Scientist: The target is a DUF7336 domain-containing protein from Bacteroidota.

Target sequence: MKTVFILHHSYELEEYEETKLIGAYSTREQTELAINRLKDKNGFKYRPDAFEISEYELDQDNWTEGFATMTTIQVKSKNDTWITVQAECLPNNQYQICELYENDLLGEFKHLDIVECEEKENDLFAVKLISKSDTQSRNDER

Starting minibinder: FKFTFQVPRSFRVLLYYEKFDDKIRLENYLFEKDGDKPLYLIIANVTKEDGKYKIDTFIRRLR

Predicted starting complex, target first:
Amino acid sequence: MKTVFILHHSYELEEYEETKLIGAYSTREQTELAINRLKDKNGFKYRPDAFEISEYELDQDNWTEGFATMTTIQVKSKNDTWITVQAECLPNNQYQICELYENDLLGEFKHLDIVECEEKENDLFAVKLISKSDTQSRNDER
Amino acid sequence: FKFTFQVPRSFRVLLYYEKFDDKIRLENYLFEKDGDKPLYLIIANVTKEDGKYKIDTFIRRLR
Repeated sequence: MKTVFILHHSYELEEYEETKLIGAYSTREQTELAINRLKDKNGFKYRPDAFEISEYELDQDNWTEGFATMTTIQVKSKNDTWITVQAECLPNNQYQICELYENDLLGEFKHLDIVECEEKENDLFAVKLISKSDTQSRNDER
Repeated sequence: FKFTFQVPRSFRVLLYYEKFDDKIRLENYLFEKDGDKPLYLIIANVTKEDGKYKIDTFIRRLR
């Protein structure tokens, strides 16, 4: 199996992370030699522990399951107020509510439920239950 | 308002929602499929000014 080693240097700058792709190397040894060449240069020397070596298999796809699009939708709380949650966009105007730390804040529609939304003024409002979470609906496993 | 982003389907997303006064904070913790610690945090700080929403966002890698 052919592999490649990718070298990054990443550090937090104030409110966000700065990441630099340094290079791709045929062996871990070559990658470590590159770190030694660079660790004393400006931009690197004050964060010499921020180098990261990643190993990847050549000619192997990543993210073979693809990507999901997440957007915000408005869902009724227990107190009949609208709260904003994250949801995965699905075909046919359906949305699956993402997991929440505080699922008990939600009213009728709970995390992992699939709902249909109505758009009003560029906001999406959950109006209809399509499917309840499957983690609770079956005899579960136990 | 709308706050939209893409994630690999192998990741799980856990939302922490917080509202105080007229401000909303969304913290989306992204986990690898088999991970028990988040790798990324996507934050949206939402304020309403003059009937309009202003969204300040940032992404932080957590390891």

Colleague: All the structures and binding outcomes here are predicted, not measured.

Scientist: Would the binder's R61A variant bind better or worse than the starting design?

Colleague: Neither; it is predicted to bind about the same. The arginine rests against target E17 and forms a salt bridge with target E52, while alanine only grazes the target's E17. That bridge seems dispensable, and the starting design remains the running best.

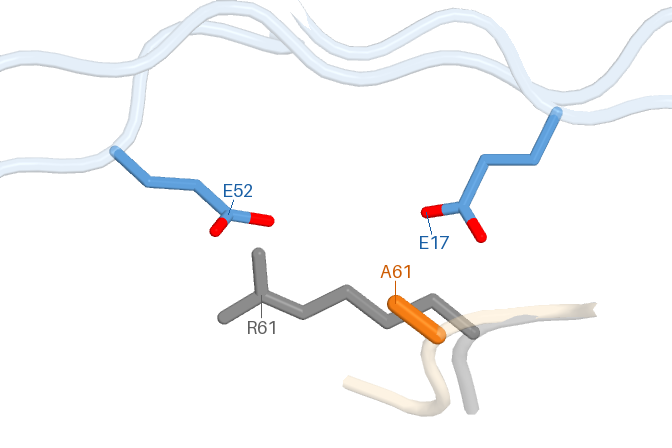
R61A beside target E17 and E52, with the old side chain gray, the new one orange and target residues blue. Only one of the repeated predictions is pictured each time, with dashes for its possible hydrogen bonds; the text goes by what most predictions agree on, which may be fewer bonds.

Scientist: Should I expect V13N to leave binding intact, or change it?

Colleague: Expect a change for the worse. In the binder's second strand, valine packs against target C98. Asparagine trades that for a hydrogen bond to target Q86, which loses its bond to the backbone of binder F3. The site probably prefers a nonpolar side chain, so valine stays.

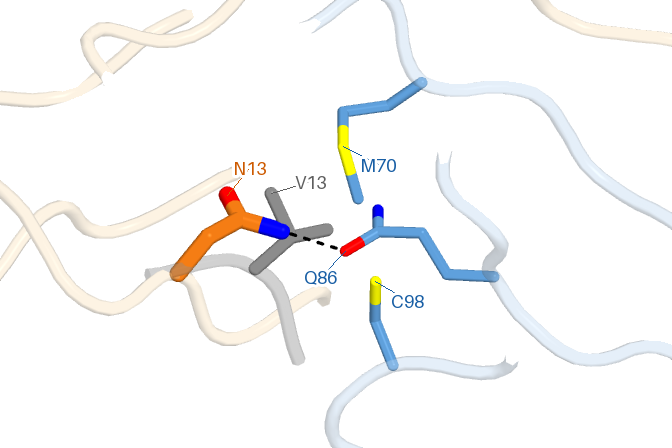
V13N with target M70, Q86 and C98.

Scientist: Does Y16R leave the target bound more firmly than the running best does?

Colleague: Yes, more firmly in the prediction. Both side chains lie against target Y101 from the second strand, so that contact doesn't explain the gain. Elsewhere, binder V13 gains packing on target M70, though other contacts go. Y16R joins the running best.

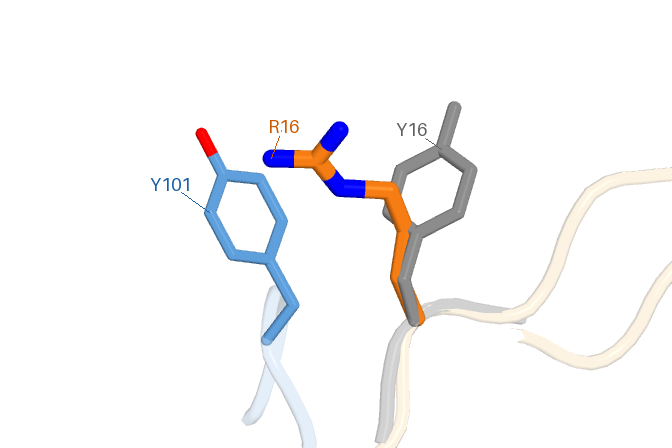
Y16R with target Y101, the old binder overlaid on the new pose.

Scientist: Is the binder improved by F5T+R16Y+D56V?

Colleague: It appears not; predicted binding is far worse. Threonine keeps the first strand's backbone pairing with target M70 but loses phenylalanine's packing on M70 and Q86. Binder position 16 returns to the less favored tyrosine, and V56 gains a contact with target Y16. Losing the ring at position 5 may matter, but the swaps can't be separated, and none is kept.

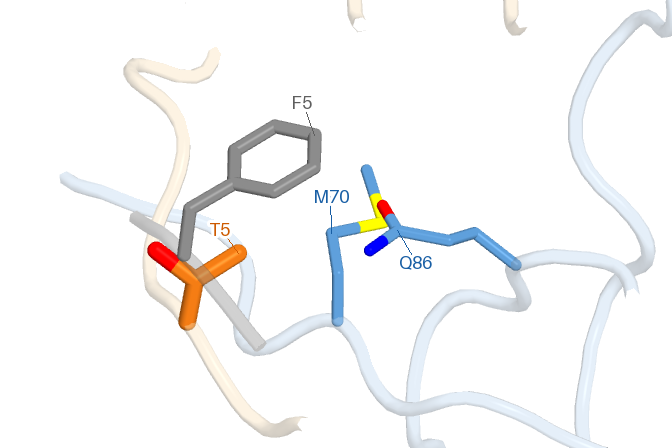
F5T with target M70 and Q86.

Scientist: Is Y17E expected to increase affinity?

Colleague: Yes, an increase is expected. The second-strand tyrosine packs on target T84, which glutamate hardly reaches. Binder L15 now packs on T84, and binder V13 on target Q86, so removing the ring may let the strand settle closer. The running best now carries Y16R+Y17E.

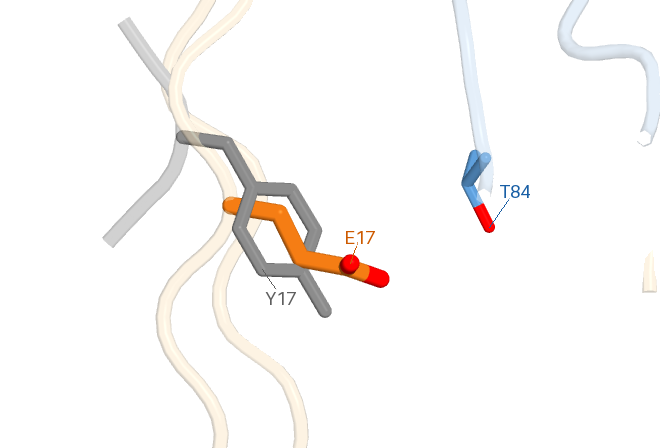
Y17E with target T84.

Scientist: How should F3W+Q6K+E17K rank against the running best?

Colleague: Below it, by prediction. Tryptophan keeps the backbone bonds to target T72 and packs on T72 and Q86, but the backbone bond to Q86 goes. K6 still hydrogen-bonds to target T69 without packing on it, and K17 only brushes target I83 and T84. Binder V13 also loses its hold on target M70, Q86 and E99. No single swap can be blamed, and all are dropped.

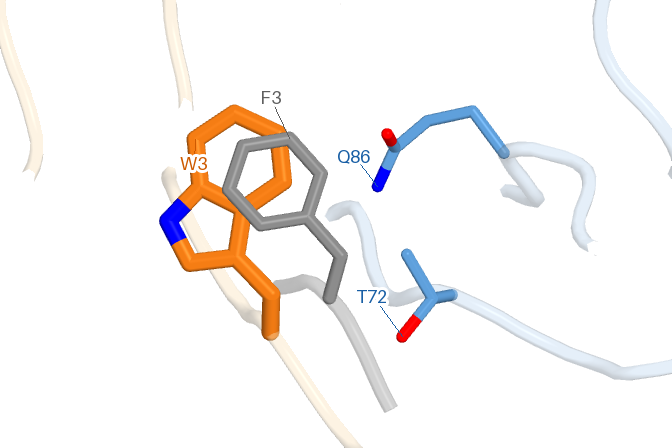
F3W with target T72 and Q86.

Scientist: Would N28P bind better or worse?

Colleague: Far worse, the prediction says. From the binder's third strand, asparagine hydrogen-bonds to target Q86. Proline still touches Q86 but loses the bond, and binder F3 and V13 lose their Q86 contacts too. Lacking a backbone NH, proline may also disturb the strand itself. Asparagine stays.

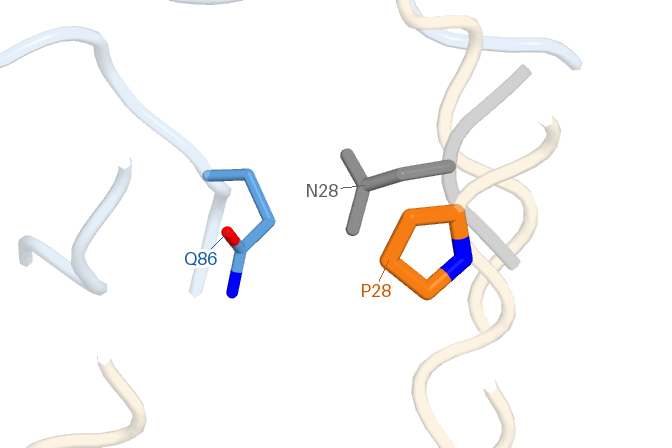
N28P with target Q86.

Scientist: Should I expect F3M+V7E+L15K to preserve binding or change it?

Colleague: Expect it to become much worse. The variant has no reliable modelled placement, so its contacts can't be read. In the running best, V7 packs on target M70, and L15 on target T84, V85, Q86 and L100. Putting charges into these packed sites is plausibly costly, though no swap is isolated. None carries forward.

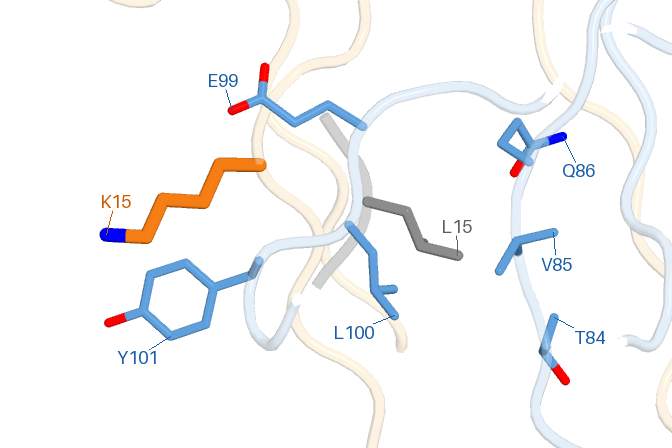
L15K overlaid on the earlier design's pose, with target T84, V85, Q86, E99, L100 and Y101.

Scientist: I'm curious whether R9K+D36K+T57S holds the target more firmly.

Colleague: Yes, it is modelled as binding more firmly. In the loop after the first strand, K9 retains the salt bridge to target E88 and the backbone pairing with G66, while packing on less of the target than arginine does. Binder positions 36 and 57 make no lasting target contact before or after. The contacts don't account for the gain, and the swaps enter the running best together.

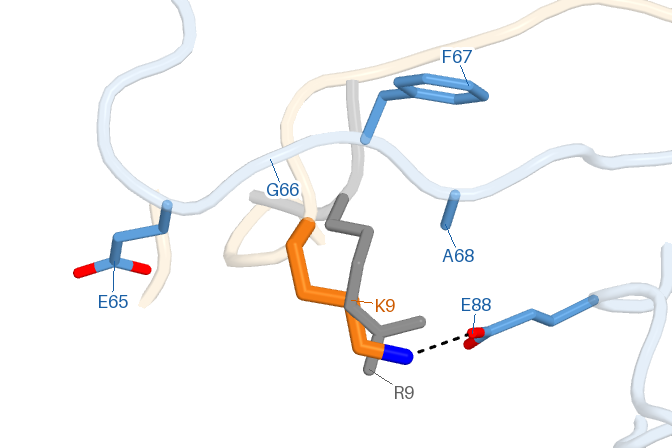
R9K with target E65, G66, F67, A68 and E88.

Scientist: Does F1L+K2E+N28M improve the binder?

Colleague: Apparently not; computed binding falls sharply and the pose shifts. Position 1 moves its backbone bond from target D123 to T72. Glutamate at position 2 loses lysine's salt bridge to target E119 and its packing on N122 and L124, while M28 loses hold of target Q86. An acid seems ill suited beside E119 and D123, but the blame can't be apportioned. The running best stands.

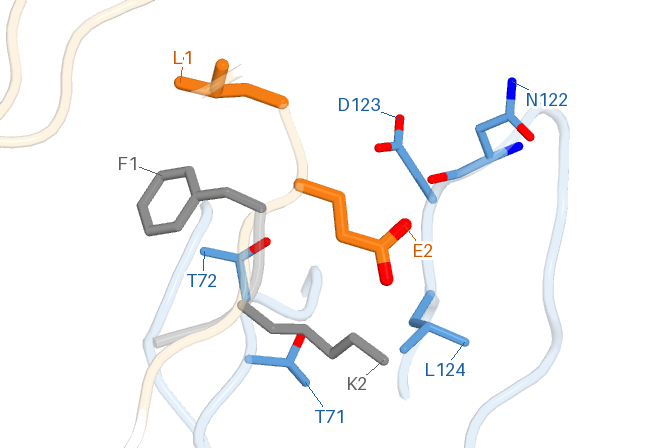
K2E and F1L with target T71, T72, N122, D123 and L124, the old binder overlaid on the new pose.

Scientist: Is T4V expected to raise affinity?

Colleague: No; a large decrease is expected. Valine is nearly threonine's shape and still packs on target T71, but it has no hydroxyl to hydrogen-bond with it. That suggests this first-strand bond matters, although some contacts elsewhere also change. Threonine stays.

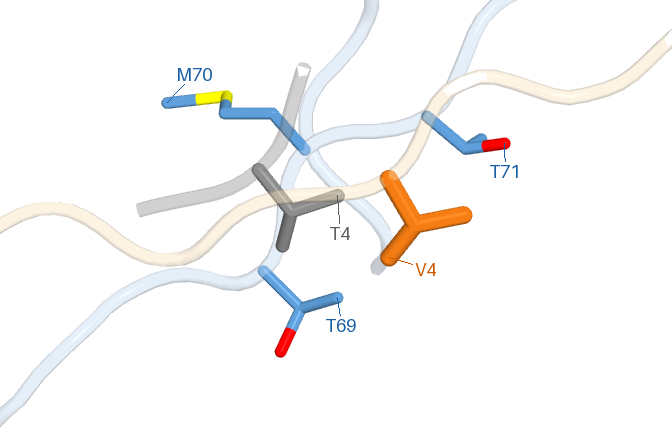
T4V with target T69, M70 and T71.

Scientist: Where should F3L rank?

Colleague: Level with the running best in predicted binding. Just ahead of the first strand, both residues bond to target T72 and Q86 through their backbone, so the ring appears unnecessary. With no gain, F3 stays.

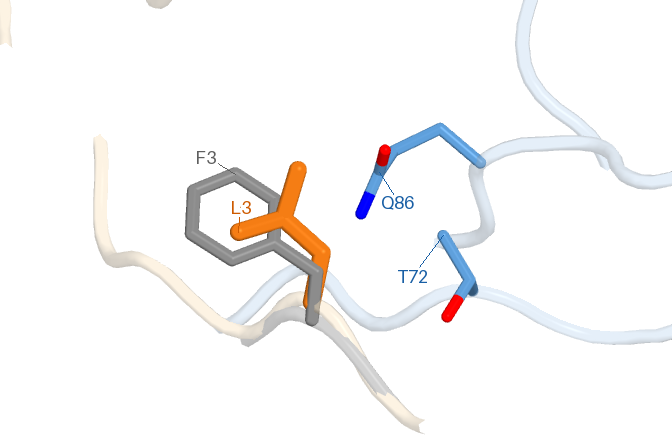
F3L with target T72 and Q86.

Scientist: Would L15F bind better or worse than the running best?

Colleague: It is predicted to bind worse. Phenylalanine keeps the backbone pairing with target E99 and Y101 and the packing on T84, V85 and L100, and adds Q86. However, binder V13 loses Q86, binder S10 loses its bond to target E65, and binder D56 ends up near the like-charged target E15. The larger ring may nudge the binder out of place, so leucine stays.

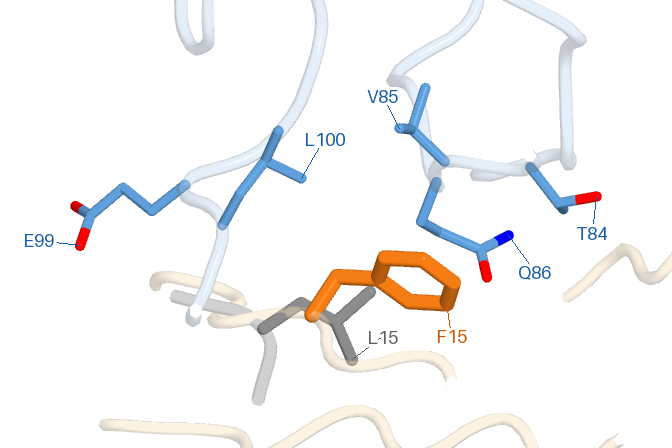
L15F with target T84, V85, Q86, E99 and L100.

Scientist: Should I expect V7A to leave binding intact?

Colleague: Yes, expect it to stay about the same. Alanine gives up the packing on target M70 but keeps the first strand's backbone pairing with target A68, which is probably this position's main contribution. The running best keeps valine.

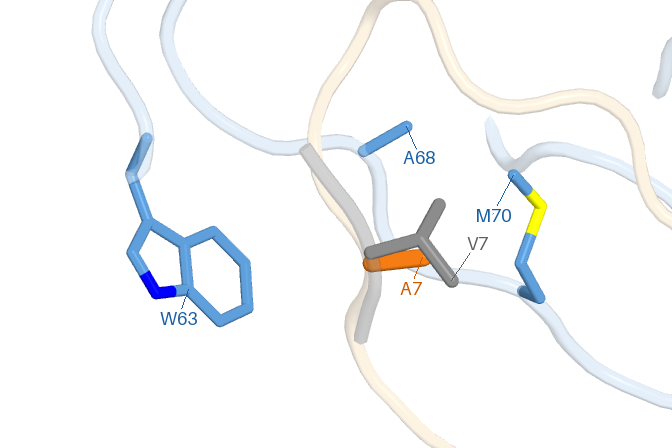
V7A with target W63, A68 and M70.

Scientist: Does the binder's E17T leave the target more firmly bound?

Colleague: No, just as firmly, as modelled. In the current running best, the glutamate hydrogen-bonds to target T84, while threonine makes no consistent contact. So the earlier gain here may owe more to removing tyrosine than to adding an acid. Glutamate is retained.

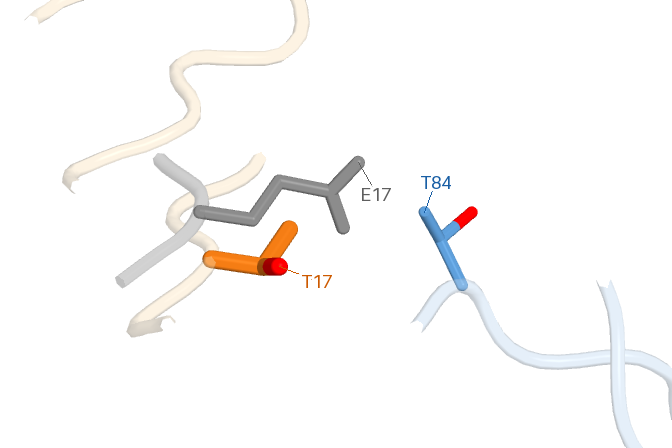
E17T with target T84.

Scientist: Is the binder improved by K2R+L26F+S57N?

Colleague: It appears not; predicted binding drops a long way. R2 keeps the salt bridge to target E119 and adds a bond to the backbone of target N122. In the third strand, F26 packs on target T72 and T84, where leucine only skims T72, and N57 stays off the target. Meanwhile binder Q6, S10 and V13 lose contacts with target F67, E65 and M70, respectively. The added bulk may unsettle the fit, but no swap is isolated, and none is kept.

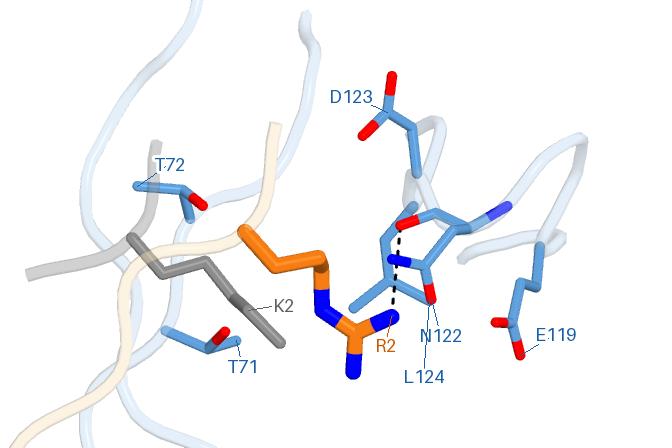
K2R with target T71, T72, E119, N122, D123 and L124.

Scientist: Which design is best overall?

Colleague: The one carrying R9K+Y16R+Y17E+D36K+T57S. It is predicted to bind far better than the start, with a confidently modelled interface.

Final sequence: FKFTFQVPKSFRVLLREEKFDDKIRLENYLFEKDGKKPLYLIIANVTKEDGKYKIDSFIRRLR

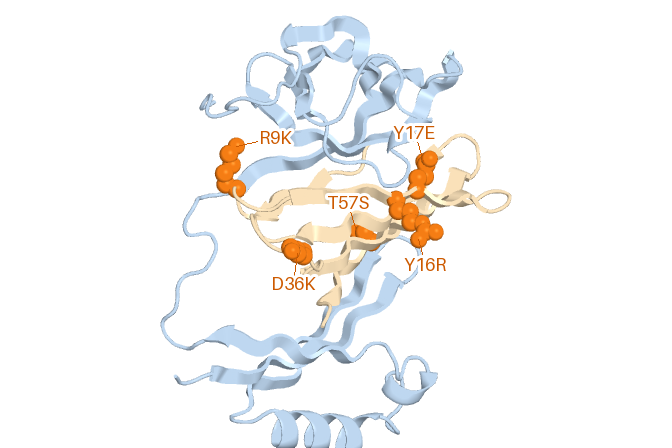
The final complex, target pale blue and binder pale orange, with side chains that differ from the start as orange spheres.

Scientist: What does this target want from a binder?

Colleague: The predictions favor backbone pairing along two stretches: binder positions 3, 5, 7 and 9 against target T72, M70, A68 and G66, and binder 13 and 15 against target E99 and Y101. They favor threonine at binder position 4 to bond with target T71, asparagine at 28 to bond with target Q86, and moderately sized nonpolar side chains at 13 and 15. Arginine is preferred to tyrosine at 16, and glutamate or threonine suits 17. The best design also has phenylalanine at 5 and lysines at 2 and 9, facing target E119 and E88, though these are never changed alone.

Leucine at binder position 3, alanine at 7 and alanine at 61 are each tolerated. The predictions argue against losing the hydroxyl at 4, and against asparagine at 13, phenylalanine at 15 and proline at 28. More tentatively, they discourage an acid at 2 and charges at 7 and 15.